A phenylalanine on one of the target's helices lay between the tips of two nanobody side chains, close to a set of strands bearing both greasy and charged groups. The target was a cytoplasmic protein from Bacillales. All structures and binding effects described here came from computation, and none was measured.

Target: MEQQMDQLYPAIAEHVLDMIPEDEWYEIYLYAEILDGSREVYFYFNTSENEDFIYSHDIPEEYNVSEKIYDDLLLELQEKFNELRKIFIENGQEPWTNLTLILRYPGKIKIHYDYEDVINSSISSTERQMIFEYQFLGLLPQNERNRKFVQDYVNSKNK

Starting nanobody: QVQLQESGGGLVQAGGSLRLSCAASGSSIEDAFLGWYRQAPGKQRELVAHSTMFGRTNYADSVKGRFTISRDNAKNTVYLQMNSLKPEDTAVYYCNALLFSWYSPPQDYWGQGTQVTVSS

Modelled complex:
Amino acid sequence: MEQQMDQLYPAIAEHVLDMIPEDEWYEIYLYAEILDGSREVYFYFNTSENEDFIYSHDIPEEYNVSEKIYDDLLLELQEKFNELRKIFIENGQEPWTNLTLILRYPGKIKIHYDYEDVINSSISSTERQMIFEYQFLGLLPQNERNRKFVQDYVNSKNK
Amino acid sequence: QVQLQESGGGLVQAGGSLRLSCAASGSSIEDAFLGWYRQAPGKQRELVAHSTMFGRTNYADSVKGRFTISRDNAKNTVYLQMNSLKPEDTAVYYCNALLFSWYSPPQDYWGQGTQVTVSS
């Protein structure tokens, strides 16, 4: 198990870096949710020159990259996370449902696995993404309804 | 047990400055996402300033350019420098830390709050 993960972590990191069309990345915050019937992966990055975070699915528009090229790279990244999940199953470990991966230039990596039942959760995929943006990036939604959701979430944790 | 304690609040004239401190105990803030929040009477708590675990910052539009979040890992303390204060900055200010641990789930911790009052 350890040996398989030691090979896969660098491959995942290198793939994420290959998806970023800049050499000057500084921080990367990635969310992966891998289930039997669905895969969702997105990340946010900034650069040494610009502290504003760029959403990964905006890369084609922001950098004039082909959407097909980006989508193919995203599918390959999703498959690498599916391989990571399969390693857990094949070694008799509880399979995670989602994870957070954080990279800092030049190569510090942190991974946290989460086992929450996201299928039966009252919090939607979109709402989970807004919570991710808030917790890790300090970003609030522009839309007032969504901002209220995040603010209510914060206030519920103050107990 | 992690605890956060704010200090440095008080009464200040408009245009003045204050520096809030938040001392953490029970865990290191080195691998923490840090935030300052405020709550005015009758309003919900709102994010004012945020720092990633690597020191990148983000601010609410209403305070951008006037407030600065910083950390001192040696003192296990996070700061909010507030300059050019306005009456609308009047609120109770709360420190927040989200600890991202390799061995346990991320956990939010909150301080008790410190009052800031800006008079015209």

That phenylalanine was F136, met by binder F33 in CDR1 and F100 in CDR3. CDR2 lay near target E27 and Y29, while the framework covered target Y134 and V154. Numbering runs sequentially along each chain and follows no antibody scheme.

## Candidate 1

S101P, in CDR3, was predicted to be harmless. The serine had only grazed target H112 and the proline made no lasting contact, so there was apparently little to lose. The starting design was retained.

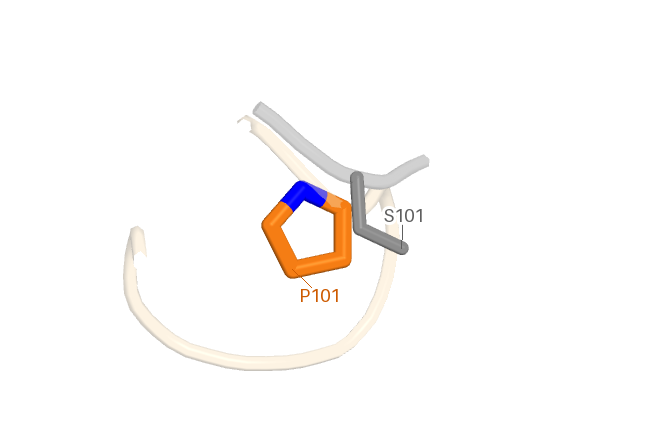
Binder S101P, with no target residue near enough to draw; close-ups show old side chains gray, new ones orange and target residues blue. In every panel, a dashed line is a polar contact in that particular model; the text counts only contacts that most of the models share.

## Candidate 2

F54Y in CDR2, with F100L and W102E in CDR3, gave a large predicted gain. Binder Y54 kept the phenylalanine's contacts with target E27, I102 and R104. The smaller L100 retained only target H112 and F136. E102 gave up target I109 and K110, stayed against I111 and formed a backbone hydrogen bond with Y113. Binder Y103 settled against target F88 and Y113, while binder D108 lost its salt bridge to K157.

CDR3 may have fitted the strand better, but no single change could take the credit. All three were carried forward.

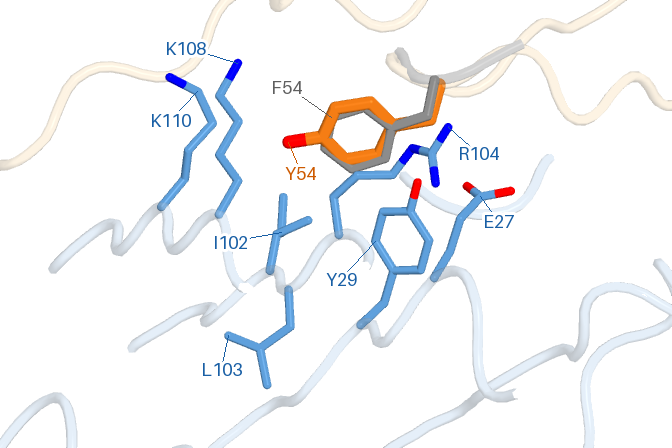
Binder F54Y beside target E27, I102 and R104.

## Candidate 3

H50Y in CDR2, with Y103I and S104Y in CDR3, scored far below the best design so far. Binder H50 had hydrogen-bonded to the backbone of target Q135, Y103 had rested on target F88 and Y113, and the S104 backbone had bonded to target H112. The variant could not be placed reliably, leaving the responsible change unknown.

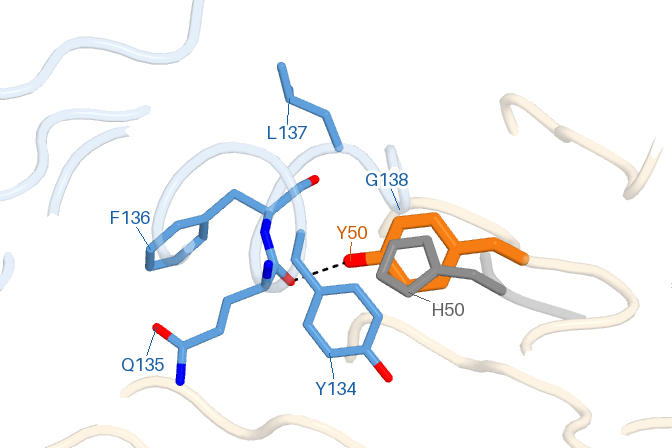
Binder H50Y near target Q135, L137 and G138.

## Candidate 4

N58D, in CDR2, was predicted to be very harmful. The asparagine had lain against target G138 and hydrogen-bonded to the backbone of L137. No dependable arrangement emerged for the variant. Aspartate lacks the amide's hydrogen bond donor, and its charge may have been unwelcome near backbone carbonyls.

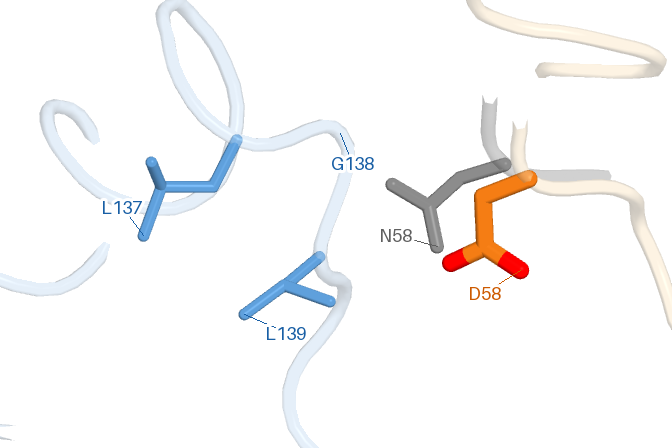
Binder N58D beside target L137, G138 and L139.

## Candidate 5

Restoring the original tryptophan with E102W brought a large predicted loss, and the binder's position became uncertain. The glutamate had touched target I111 and Y113, pairing with the latter through the backbone. Tryptophan has the same backbone groups, so its bulk perhaps disturbed the loop's new fit. In this background, glutamate was clearly preferred.

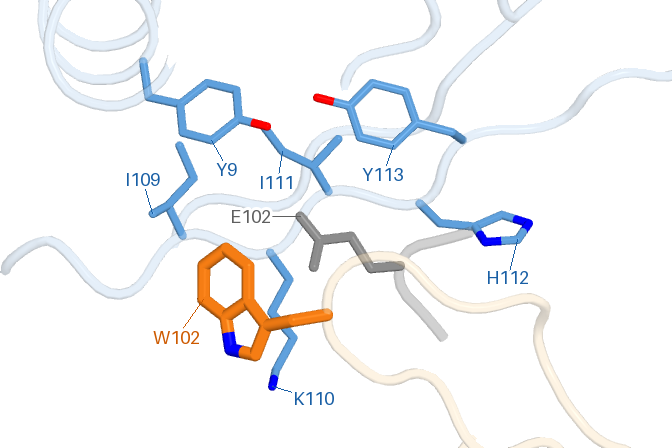
Binder E102W near target I111, H112 and Y113.

## Candidate 6

Together, D31Q in CDR1, Y54L and E102D came out far behind in the prediction. Glutamine could not preserve binder D31's salt bridges to target K108 and K110, leucine removed the ring beside target I102 and R104, and aspartate shortened the side chain near target I111. Without a trustworthy model of the complex, these possible costs could not be separated.

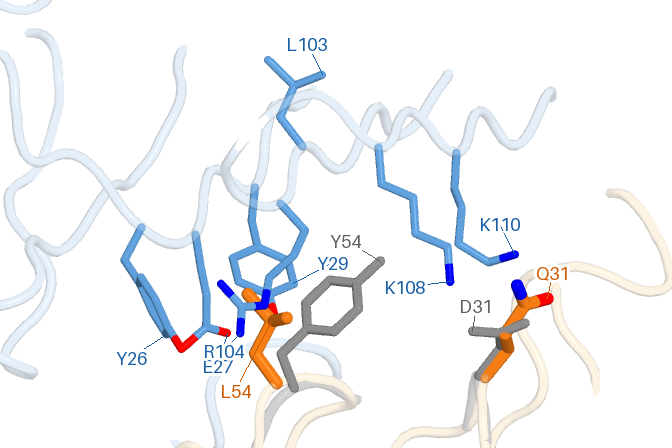
Binder Y54L and D31Q, laid onto the earlier design's pose, near target E27, R104, K108 and K110.

## Candidate 7

L100P was predicted to destabilize the complex greatly. The leucine had sat against target H112 and F136, whereas the variant found no convincing placement. Proline restricts the backbone and removes its amide hydrogen, which may have distorted CDR3.

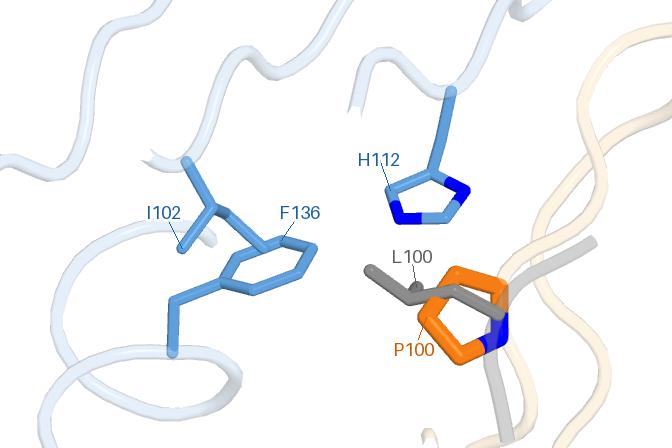
Binder L100P near target I102, H112 and F136.

## Candidate 8

S104G scored above the best design so far and was kept. Its backbone hydrogen bond moved from target H112 to the backbone of Y113, and binder Y103 additionally reached target Y115. Glycine's flexibility probably let the loop follow the strand more closely. The predicted gain came despite binder D31 losing its salt bridge to target K108 and binder E102 losing side-chain contact with Y113.

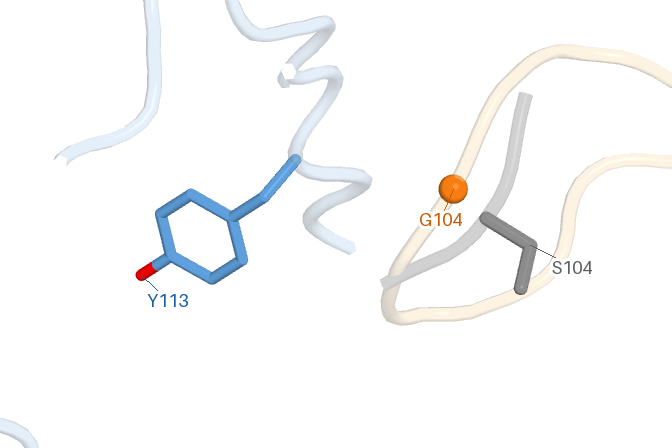
Binder S104G beside target Y113.

## Candidate 9

With L98R, in CDR3, the design came out behind in the prediction. Arginine kept the leucine's contacts with target Q135 and F136 and added a hydrogen bond to Q135, while binder L47 reached target L140. The contacts did not explain the loss, though sheltering a charge from water may have cost more than the bond returned.

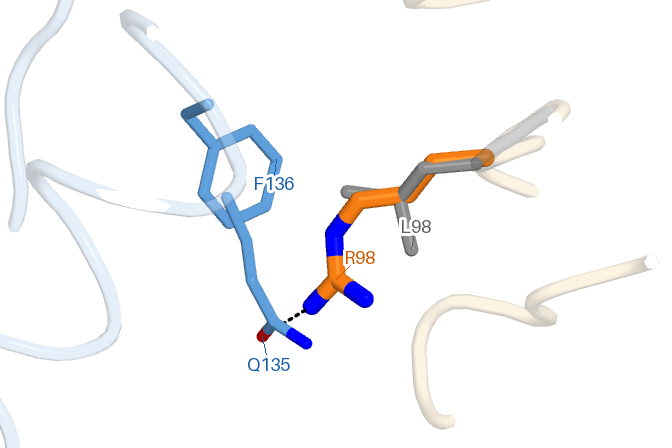
Binder L98R beside target Q135 and F136.

## Candidate 10

R56S, in CDR2, was predicted to stabilize the complex and was carried forward. The arginine had formed salt bridges with target E51 and D52. Serine instead hydrogen-bonded to target E27 and N46 while staying against F53, and the backbone of binder T57 gained a bond to target E51. A short polar residue seemingly let the loop nestle closer, outweighing salt bridges that water may have weakened anyway.

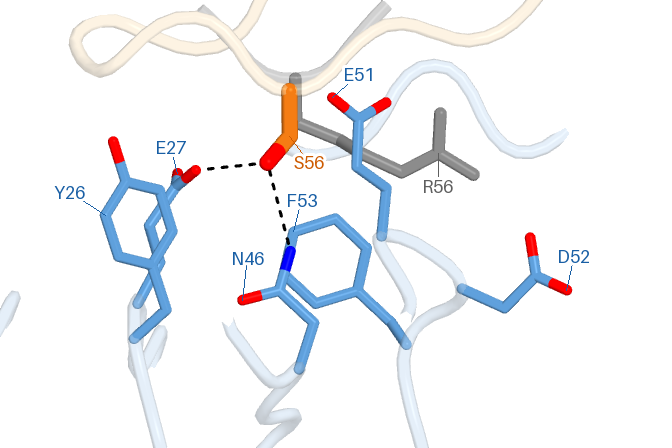
Binder R56S among target E27, N46, E51, D52 and F53.

## Candidate 11

F33Y led to a predicted loss. The ring still met target Y29 and F136 but no longer touched target I102. The added hydroxyl probably shifted it within this largely hydrophobic patch.

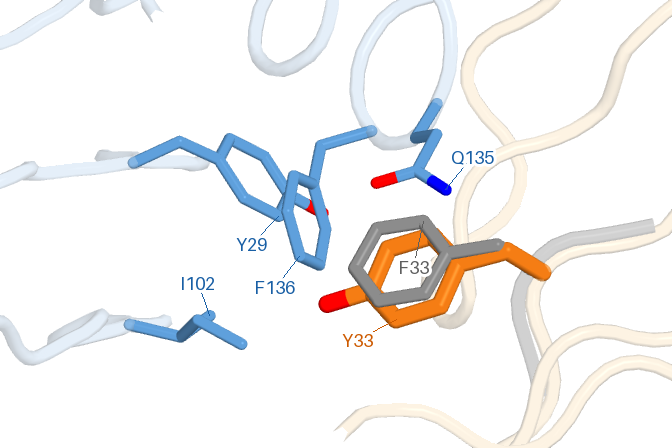
Binder F33Y among target Y29, I102 and F136.

## Candidate 12

The prediction put Y54D far behind. Aspartate formed a salt bridge with target R104, as did binder D31, but it lost target I102 and brought a negative charge close to target E27. Binder T52 also lost its hydrogen bond to target Y29, and binder M53 left target K110. Repulsion and the missing ring likely outweighed the new charge pairs.

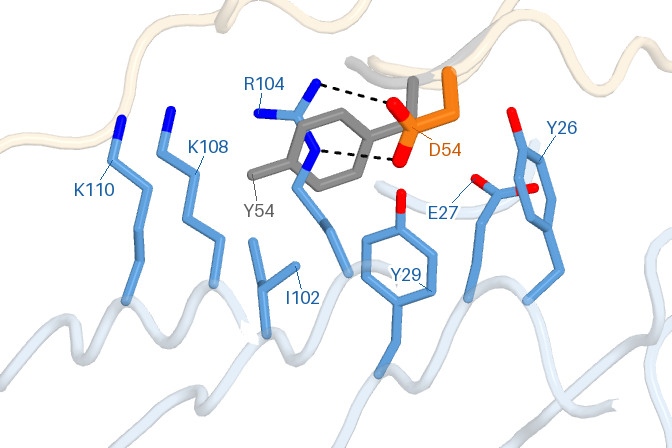
Binder Y54D near target E27, I102 and R104.

## Candidate 13

L100T made no appreciable difference in the prediction and was not adopted. Threonine gave up target F136 but hydrogen-bonded to H112, and binder N58 lost its bond to target L137. The new polar contact may have offset the losses, suggesting that this position did not require leucine.

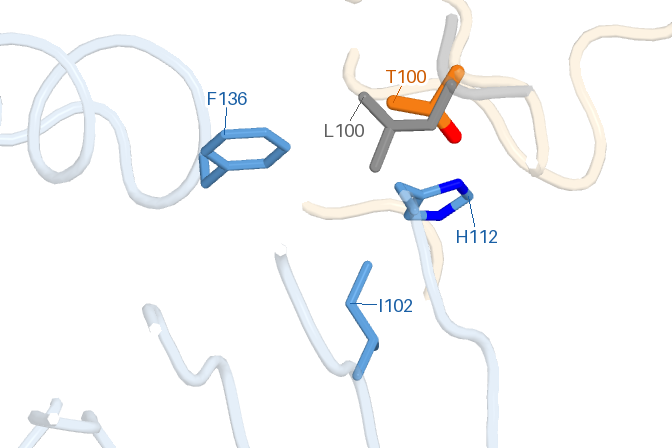
Binder L100T near target H112 and F136.

## Candidate 14

S56F, with P105L and D108E in CDR3, was predicted to be strongly harmful. Binder F56 lay against target E51, D52 and F53 without serine's hydrogen bonds to E27 and N46, and binder T57 lost its bond to E51. Binder position 105 remained marginal, E108 let go of target N158, and binder W110 left target V154. Disruption of CDR2 was a plausible cause, but was not isolated.

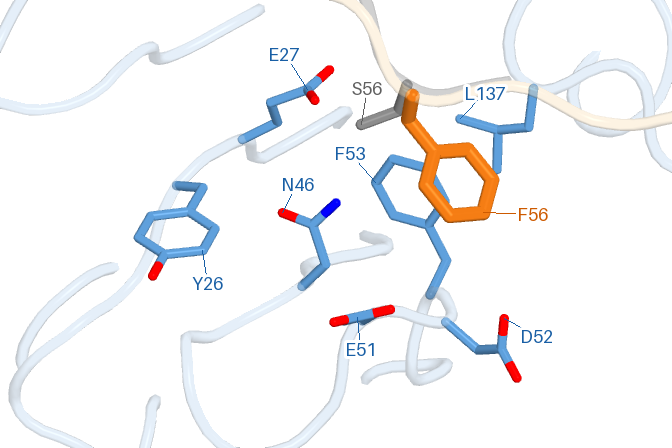
Binder S56F among target E27, N46, E51, D52 and F53.

## Candidate 15

A large predicted loss followed S56N, T57R and L98S. Binder N56 and R57 only brushed the target, without the earlier hydrogen bonds to E27, N46 and E51, and S98 no longer reached target Q135 or F136. Binder Y37 and L47 also slipped off target Y134 and G138, respectively. The interface seemed to loosen broadly, with no one change clearly to blame.

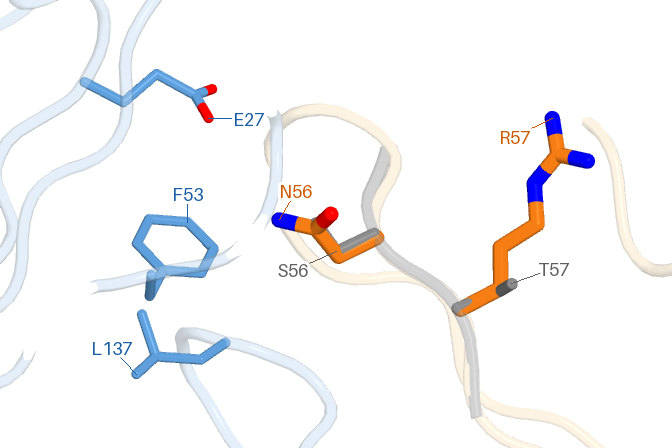
Binder S56N and T57R near target E27, F53 and L137, with the old binder laid onto the new pose.

## Candidate 16

H50L, L100K and G104L together scored far below the best design so far and yielded no reliable placement. Leucine could not reproduce binder H50's hydrogen bonds to the backbone of target Q135 and G138. Lysine introduced a charge where the binder had met target F136, and L104 removed glycine's freedom beside target Y113. Any of these could have contributed.

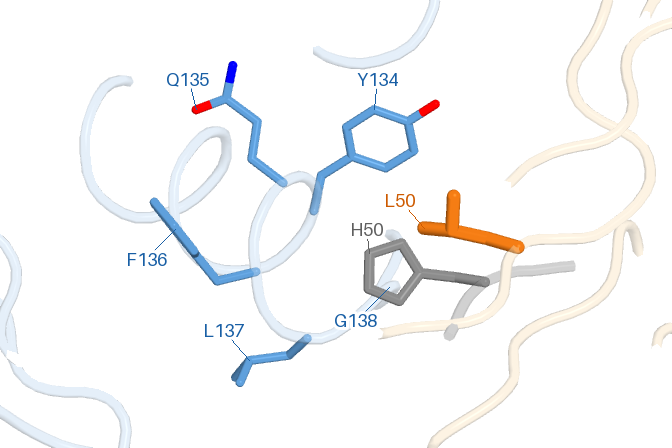
Binder H50L beside target Q135, F136, L137 and G138.

## What the predictions favored

The best design overall was candidate 10, which carried F54Y, R56S, F100L, W102E and S104G and was predicted to be far ahead of the start.

Final nanobody: QVQLQESGGGLVQAGGSLRLSCAASGSSIEDAFLGWYRQAPGKQRELVAHSTMYGSTNYADSVKGRFTISRDNAKNTVYLQMNSLKPEDTAVYYCNALLLSEYGPPQDYWGQGTQVTVSS

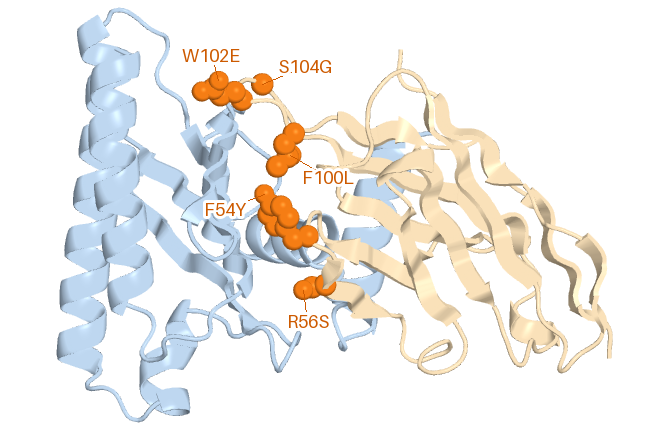
The final complex, with the target pale blue, the binder pale orange and side chains that differ from the start as orange spheres.

Around target F136, the predictions favored nonpolar side chains at binder positions 33 and 98: phenylalanine over tyrosine, and leucine over arginine. Position 100 accepted leucine or threonine, but not proline. Along the strand bearing target Y113, they favored backbone pairing, with glutamate rather than tryptophan at binder 102, glycine at 104, and Y103 resting on the target's aromatic residues.

In CDR2, they favored a ring at 54 against target I102 and R104, a small hydrogen-bonding residue at 56 beside target E27 and N46, and a neutral amide at 58. Binder H50 bonded to the target backbone, although it was never changed alone. Acidic residues at 54 or 58 were to be avoided, as was trading a close fit for an extra salt bridge.